The site on this thioesterase superfamily protein poses a problem of mixed chemistry. Hydrophobic side chains from a helix and neighbouring strands lie beside loops that present charges and backbone polar groups, so a binder must cover the former while compensating the latter for any water it displaces. The binder here is a nanobody. All structures and binding outcomes are computational predictions, and none comes from an assay.

Target sequence: MDNGICEAVVKHDKKYDGIYESFHGGLLMTVADSISAFALLTLAGAEAKITTTDMNIRFLAACRTDVRAVARVIKHGRTLAPVAVDLYDMNNVHVAVAQVNYIILKPFNG

Starting nanobody: EVQLQASGGGLVQPGGSLRLSCAASGITVSSYNMSWYRQAPGKQREVVATIDSSGLIIYQDSVEGRFTISRDMAKNTVYLQMNSLKPEDTAVYFCNAKTYGLDGDNYWGQGTQVTVSS

Co-folded model of the target and the binder:
């Protein structure tokens, strides 16, 4: 995690699998939301308050392995920060692409 | 009162190991995004490892394969097992408990010094 880029491997927990024994799409969305937040915090600072405003995800292929997630901050605006996320399986198949948008909240100073 | 009690720092030689512990009170570790941060002299505080409330684990690239974050729900404690330590791992390490959002919490423990010297 550095300079608005965060990469991680996320373990496939089979207890959350859907009917087809694949990494559940909702959990892939959760992965995208989490890793994008960490990517943004590398630029905004450990004390920054951020909140997701919206996200979109496109599922490209079924994922039956752990997931390698790569998040890249597209722009660290003063208030708004879009983050791009790419998700790959362990065979390097591109299984999803997402964009997660954040509002950066300034610390409340009474 | 929320308290995060960090311990386990020390002086080790390169290649050595340390285990950091963060005992939490006033919160339940499974309900928070639990992280270890570190701050080296003259550098910004940076996230090292995170285990979020859903169990998602994320590592900084420079520590992946060497460090392991875990939690013990019964002891309400988060650990950082640090193996194959390098001089560049020298820093003050902080435990953090965070929730996101408009009124999210952000709690810090006191730091514990890790020094890796040849």
């Amino acid at each position: 995690m550095d300079n608005g880029i965060c990469e991680a491997v996320v373990k496939h927990d089979k207890k959350y699998d859907g009917i087809y024994e694949s990494f559940h799409g909702g959990l892939l969305m959760t992965v995208a939301d989490s890793i994008s937040a960490f990517a943004l915090l590398t630029l905004a600072g450990a004390e920054a308050k951020i909140t997701t405003t919206d996200m979109n995800i496109r599922f490209l292929a079924a994922c039956r392995t752990d997931v390698r997630a790569v998040a890249r901050v597209i722009k660290h605006g003063r208030t708004l920060a879009p983050v791009a996320v790419d998700l790959y399986d362990m065979n390097n198949v591109h299984v999803a692409v997402a964009q997660v948008n954040y509002i950066i909240l300034k610390p409340f100073n009474g | 009162e929320v308290q995060l009690q960090a311990s386990g720092g020390g002086l080790v030689q390169p290649g050595g190991s340390l285990r950091l512990s963060c005992a939490a009170s006033g919160i339940t570790v499974s309900s928070y995004n639990m992280s270890w941060y570190r701050q080296a002299p003259g550098k910004q505080r940076e996230v090292v490892a995170t285990i979020d409330s859903s169990g998602l684990i994320i590592y900084q690239d420079s520590v992946e394969g060497r460090f392991t974050i875990s939690r013990d729900m019964a002891k309400n404690t988060v650990y950082l097992q640090m193996n194959s330590l390098k001089p560049e791992d020298t820093a003050v390490y902080f435990c953090n408990a965070k929730t996101y959002g408009l009124d999210g919490d952000n709690y810090w423990g006191q730091g514990t010094q890790v020094t890796v010297s040849s």

Residues are numbered sequentially along each chain, not by an antibody scheme. In the starting model, the nanobody's CDR2 loop lies against target Ser34, Ile35 and Phe38, while CDR3 reaches target Leu41, Ala46 and Ile50. This nanobody is the first lead, and each design is made from, and compared with, the current lead.

## Design 1: Ile58Leu and Lys98Pro

Ile58Leu in CDR2 with Lys98Pro in CDR3 is predicted to reduce affinity greatly. In the lead, Ile58 rests against target Met1, Ala8, Ile35 and Phe38, and Lys98 hydrogen-bonds to the backbone of target Ala46. The variant cannot be placed reliably. Proline cannot supply that side-chain bond and may distort the loop, but the two replacements are not separated here.

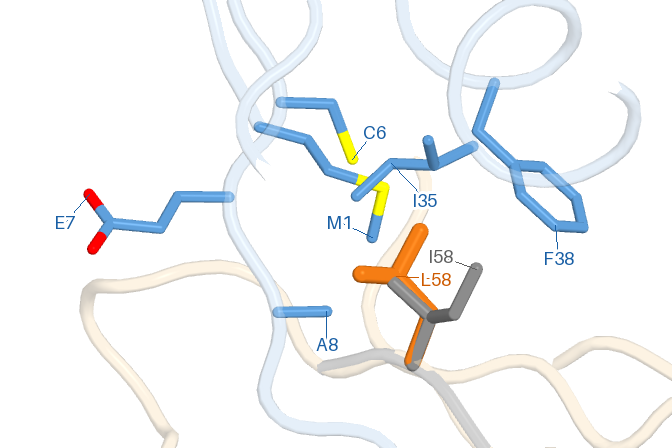
Ile58Leu is laid onto the earlier pose near target Met1, Ala8, Ile35 and Phe38, with the old side chain gray, the new one orange and target residues blue. The close-ups each come from a single predicted structure, whose polar contacts are dashed; the text follows the consensus of the predictions, so the two can differ.

## Design 2: Asp52Phe and Tyr100Ser

The variant carrying Asp52Phe in CDR2 and Tyr100Ser in CDR3 may well bind less tightly than the current lead, by prediction. Asp52 hydrogen-bonds to target Ser34, and Tyr100 covers target Ala37, Leu41 and Ile50. No dependable pose emerges for the variant. Phenylalanine cannot make that bond and serine offers little nonpolar surface, so either could be responsible.

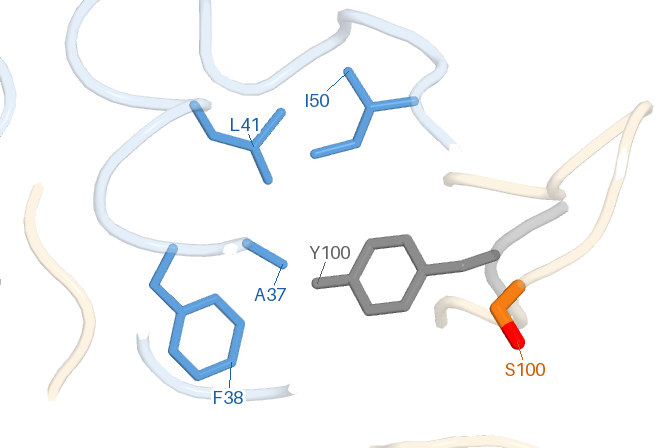
Tyr100Ser is shown with target Ala37, Phe38, Leu41 and Ile50.

## Design 3: Tyr100Trp

As a variant of the current lead, Tyr100Trp is a stronger predicted binder. Tryptophan keeps the tyrosine's contacts with target Ala37, Leu41 and Ile50 and adds Phe38. All four are nonpolar, so the patch probably prefers a more hydrophobic partner than tyrosine with its hydroxyl. This design becomes the lead.

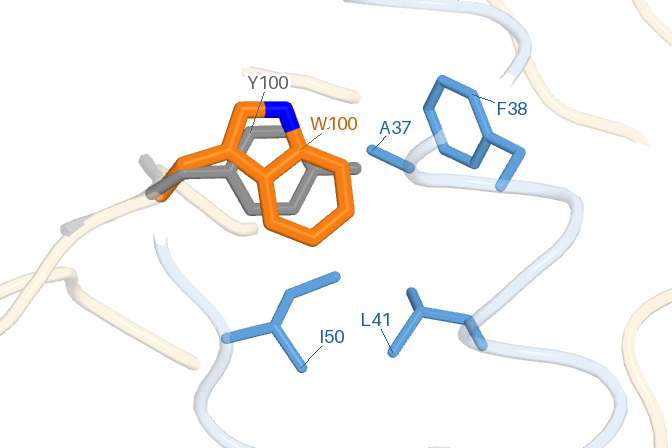
Tyr100Trp is shown with target Ala37, Phe38, Leu41 and Ile50.

## Design 4: Thr50Met and Gly101Asn

Thr50Met in CDR2 with Gly101Asn in CDR3 is predicted to reduce affinity. Methionine meets target Phe38, as threonine does. Gly101 shares a backbone hydrogen bond with target Ile50, whereas asparagine only grazes target Thr51. The cost could lie in that lost bond or in accommodating the longer methionine, and the lead is unchanged.

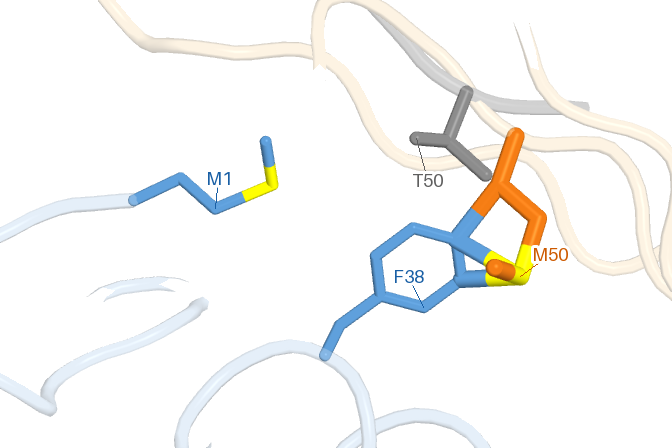
Thr50Met is shown with target Met1 and Phe38.

## Design 5: Thr50Lys and Asp52Gly

The Thr50Lys and Asp52Gly variant is expected to bind far less tightly than the current lead. Both original residues touch target Phe38, and Asp52 also bonds to target Ser34. The variant has no trustworthy pose. Plausibly, lysine is too long or too costly to desolvate here, while glycine removes a hydrogen-bond acceptor and loosens CDR2.

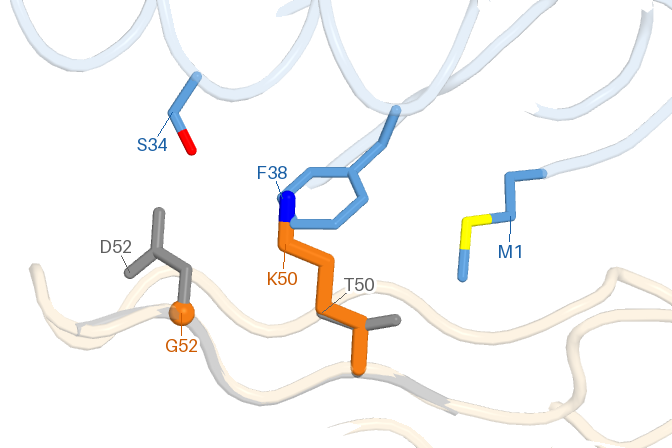
Thr50Lys and Asp52Gly are laid onto the earlier pose beside target Met1, Ser34 and Phe38.

## Design 6: Leu102Val

Leu102Val, in CDR3, is modelled as about as effective a binder as the current lead. Both side chains lie against target Leu105, suggesting that this hydrophobic contact tolerates the loss of one carbon. The lead retains leucine.

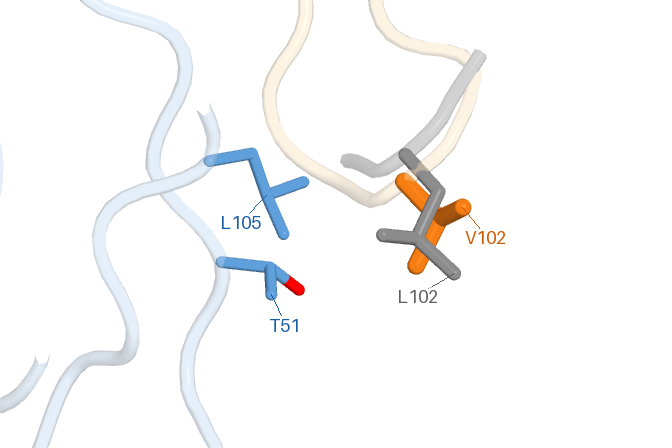
Leu102Val is shown with target Thr51 and Leu105.

## Design 7: Leu56Ile and Gly104Glu

Leu56Ile in CDR2 with Gly104Glu in CDR3 is predicted to reduce affinity. Leu56 only skims target Ala8, Val10, Ser34 and Ile35, whereas isoleucine settles against target Val10, Thr30 and Val31. Glutamate likewise turns a marginal contact with target Lys49 into a firmer one. These closer contacts do not explain the loss, and neither replacement is kept.

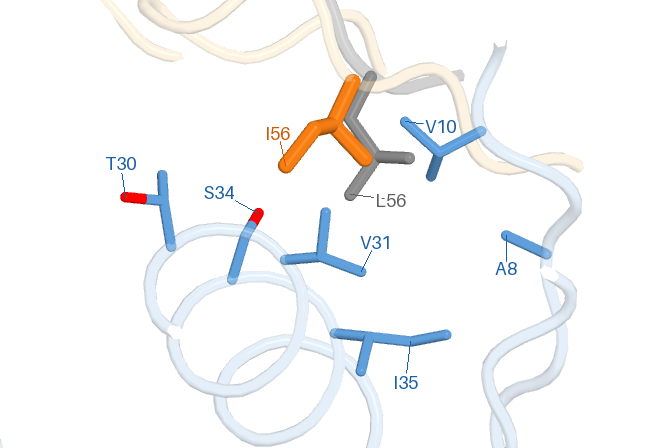
Leu56Ile is shown with target Ala8, Val10, Thr30, Val31, Ser34 and Ile35.

## Design 8: Lys98His

Taken alone, Lys98His may well bind less tightly than the current lead, according to the model. Lysine lies along target Leu41 and bonds to the backbone of target Ala46, while histidine exchanges both for contact with target Phe38. The shorter, largely neutral side chain apparently cannot reach the backbone carbonyl. Lysine stays.

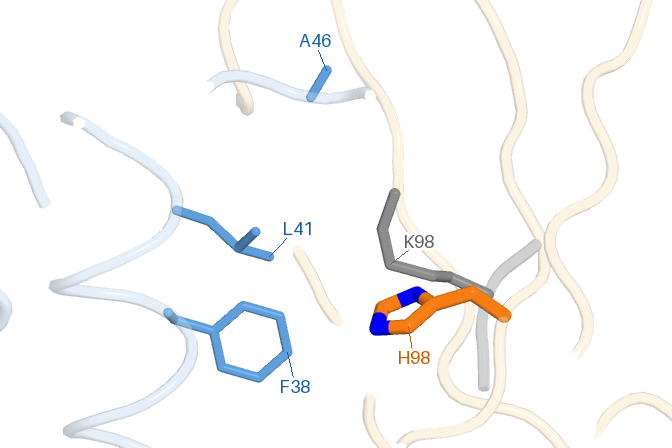
Lys98His is shown with target Phe38, Leu41 and Ala46.

## Design 9: Lys98His and Trp100Phe

Lys98His with Trp100Phe gives a binder computed to be roughly as effective as the current lead. Histidine again trades target Leu41 and Ala46 for Phe38, while phenylalanine keeps the tryptophan's partners. Since Lys98His alone is unfavorable, phenylalanine appears to compensate, although the contacts do not show how. The lead is unchanged.

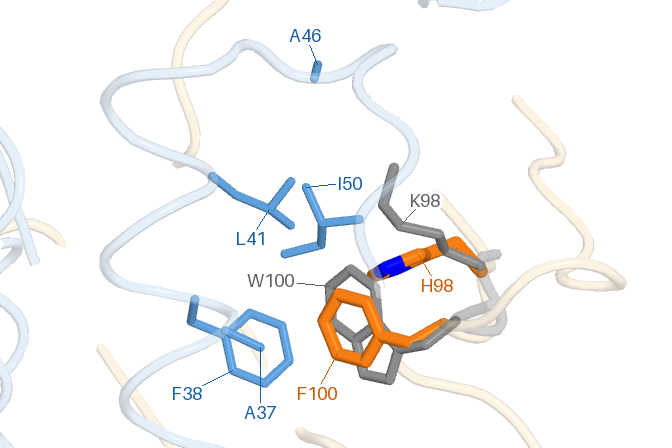
Trp100Phe and Lys98His are shown with target Ala37, Phe38, Leu41, Ala46 and Ile50.

## Design 10: Ile58Tyr and Lys98Arg

Ile58Tyr with Lys98Arg is predicted to enhance affinity. Tyrosine retains contact with target Met1, Cys6, Ile35 and Phe38, extends to Ala8 and Ser34, and hydrogen-bonds to Ser34 and the Ile35 backbone. Arginine preserves the lysine's contact with target Leu41 and its bond to the Ala46 backbone.

A ring tipped with a hydroxyl seems well suited to a nonpolar surface bordered by polar groups, though arginine may also contribute. Both replacements enter the lead.

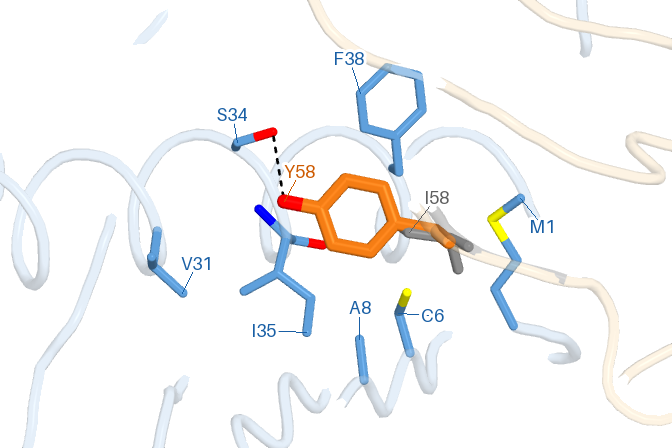
Ile58Tyr is shown with target Met1, Cys6, Ala8, Ser34, Ile35 and Phe38.

## Design 11: Trp100Ile and Leu102Phe

By prediction, the Trp100Ile and Leu102Phe variant may well bind more tightly than the current lead. Isoleucine keeps only target Ile50, releasing Ala37, Phe38 and Leu41. Phenylalanine preserves the leucine's backbone hydrogen bond to target Lys49 and its contact with Leu105, and adds target Thr51.

Position 100 evidently need not be large in this combination, perhaps because the ring at 102 redistributes the loop's packing. The pair is carried forward.

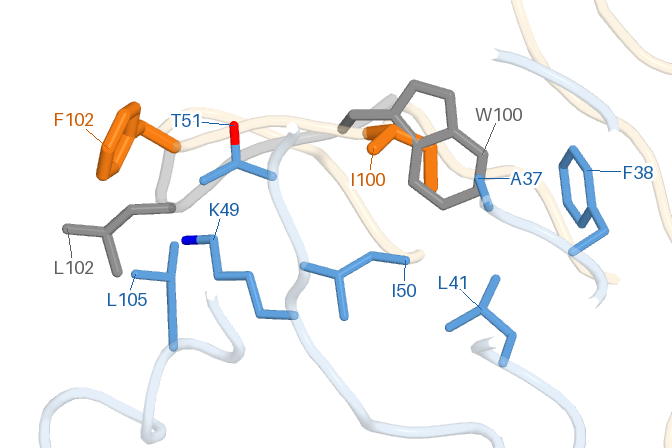
Trp100Ile and Leu102Phe are shown with target Phe38, Lys49, Ile50, Thr51 and Leu105.

## Design 12: Tyr58Ile and Arg98His

As a variant of the current lead, Tyr58Ile with Arg98His is a much weaker predicted binder. Isoleucine retains most of the tyrosine's packing but loses its bonds to target Ser34 and Ile35. Arginine lies on target Leu41 and bonds to the Ala46 and Ala48 backbone, whereas histidine merely brushes target Phe38 and Leu41.

Binder Asn106 also loses its bond to target Glu47. The missing hydrogen bonds probably outweigh any relief from separating the like charges of binder Asp61 and target Asp2.

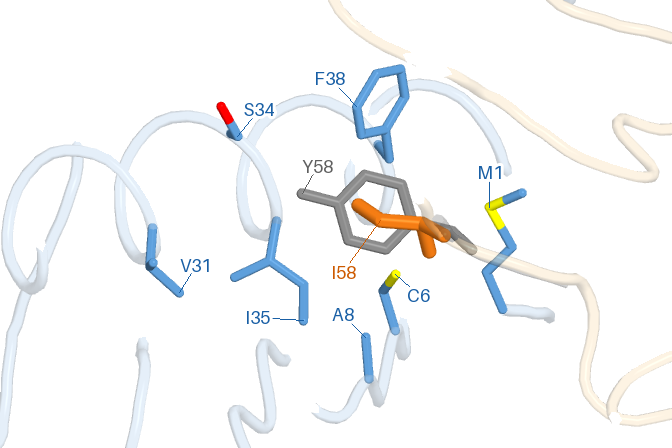
Tyr58Ile is shown with target Met1, Cys6, Ala8, Ser34, Ile35 and Phe38.

## Design 13: Tyr59Arg

Tyr59Arg, in CDR2, is predicted to leave affinity about the same. Either residue forms a backbone-to-backbone hydrogen bond with target Met1, which may be why the side chain matters little. Elsewhere, binder Ile100 gains contact with target Ala37, and binder Tyr58 loses its packing against target Ser34. Tyr59 stays.

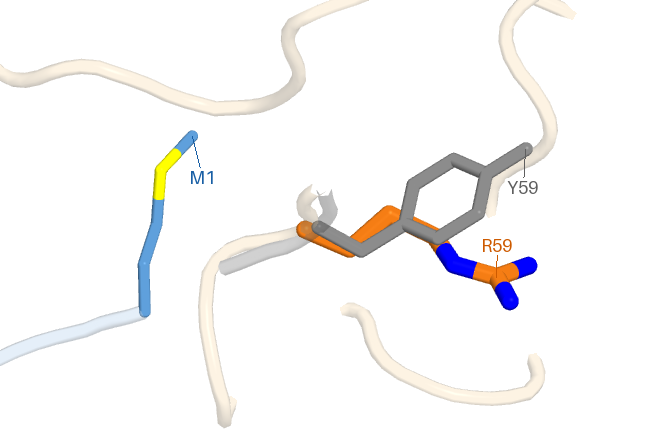
Tyr59Arg is shown with target Met1.

## Design 14: Gly101Asn and Asp105Glu

The variant with Gly101Asn and Asp105Glu, both in CDR3, may well bind more tightly than the current lead in the model. Asparagine gives up the glycine's backbone bond to target Ile50 for light contact with target Lys49, Ile50 and Thr51. Asp105 has no persistent partner, while glutamate just reaches target Phe108.

Such faint contacts explain little, but binder Ile100 now meets target Phe38, suggesting that the loop settles differently. Both replacements join the lead.

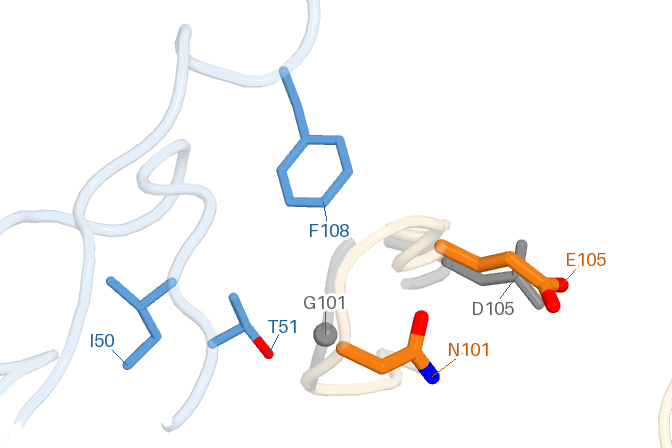
Gly101Asn and Asp105Glu are shown with target Ile50, Thr51 and Phe108.

## Design 15: Asn101Ser and Asn106Gly

Asn101Ser with Asn106Gly, both in CDR3, gives a far weaker computed binder. Serine trades the light contacts of Asn101 for a glancing one with target Thr52. Asn106 bonds to target Glu47 and the Ala46 backbone and rests on Phe108, and glycine keeps none of this.

The pose shifts: binder Arg45 forms a salt bridge with target Glu47 and binder Phe102 reaches target Ser34, while binder Asn33 and Ile100 leave target Phe38. Asn106 may therefore be an anchor, though its effect is not isolated.

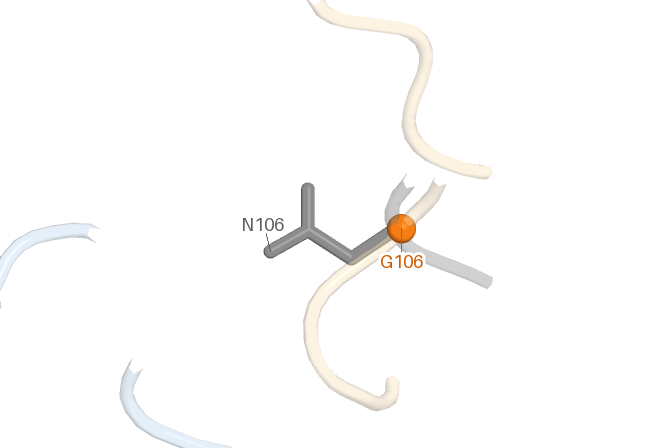
Asn106Gly is shown with the old binder laid onto the new pose and no target residue near enough to draw.

## Design 16: Thr50Met and Phe102Tyr

Thr50Met with Phe102Tyr is predicted to reduce affinity greatly. Methionine keeps target Phe38 and adds Leu41. Tyrosine still lies on target Thr51, but its backbone bond moves there from target Lys49.

Although some contacts form elsewhere, binder Tyr58 loses its bond to target Ser34, and binder Asn33 and Val47 release target Phe38 and Met1, respectively. Added bulk at either position may unsettle the wider interface, and neither replacement is kept.

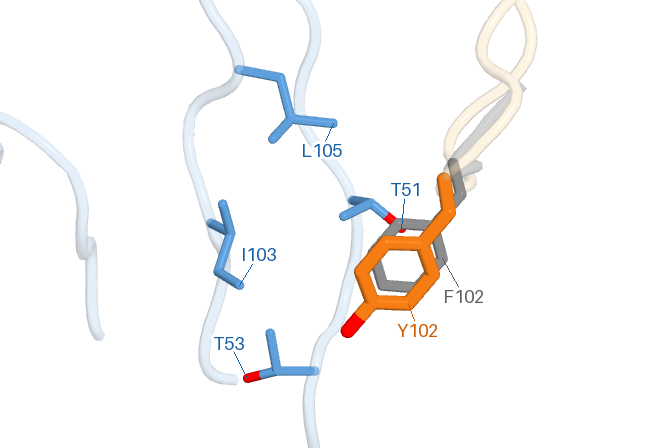
Phe102Tyr is shown with target Thr51, Thr53, Ile103 and Leu105.

## The final lead

The best overall is design 14, predicted to bind far better than the starting nanobody, with a confidently modelled interface. It carries Ile58Tyr, Lys98Arg, Tyr100Ile, Gly101Asn, Leu102Phe and Asp105Glu.

Final sequence: EVQLQASGGGLVQPGGSLRLSCAASGITVSSYNMSWYRQAPGKQREVVATIDSSGLIYYQDSVEGRFTISRDMAKNTVYLQMNSLKPEDTAVYFCNARTINFDGENYWGQGTQVTVSS

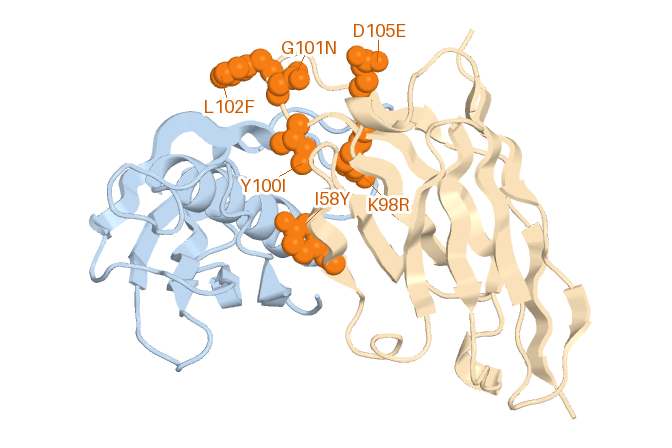
The final complex is shown with the target pale blue, the binder pale orange and side chains that differ from the start as orange spheres.

## What this target wants

The predictions favor hydrophobic cover around target Phe38 and Ile50, flanked by hydrogen bonds. On the binder, Tyr58 supplies both packing and bonds to target Ser34 and Ile35. Position 98 suits a long donor, arginine or lysine, that crosses target Leu41 to reach the Ala46 backbone. Positions 100 and 102 suit nonpolar side chains, with isoleucine and phenylalanine the best pairing tried. Asn101 and Glu105 are favored together, for unclear reasons.

The predictions also favor keeping the binder's small Thr50 and its hydrogen-bonding Asp52 and Asn106. They argue against histidine at 98 and, on the less certain evidence of paired replacements, against proline at 98, serine at 100, long side chains at 50 and glycine at 52 or 106. Extra contact alone is a poor guide, especially when it comes at the expense of the hydrogen bonds to target Ser34 and Ala46.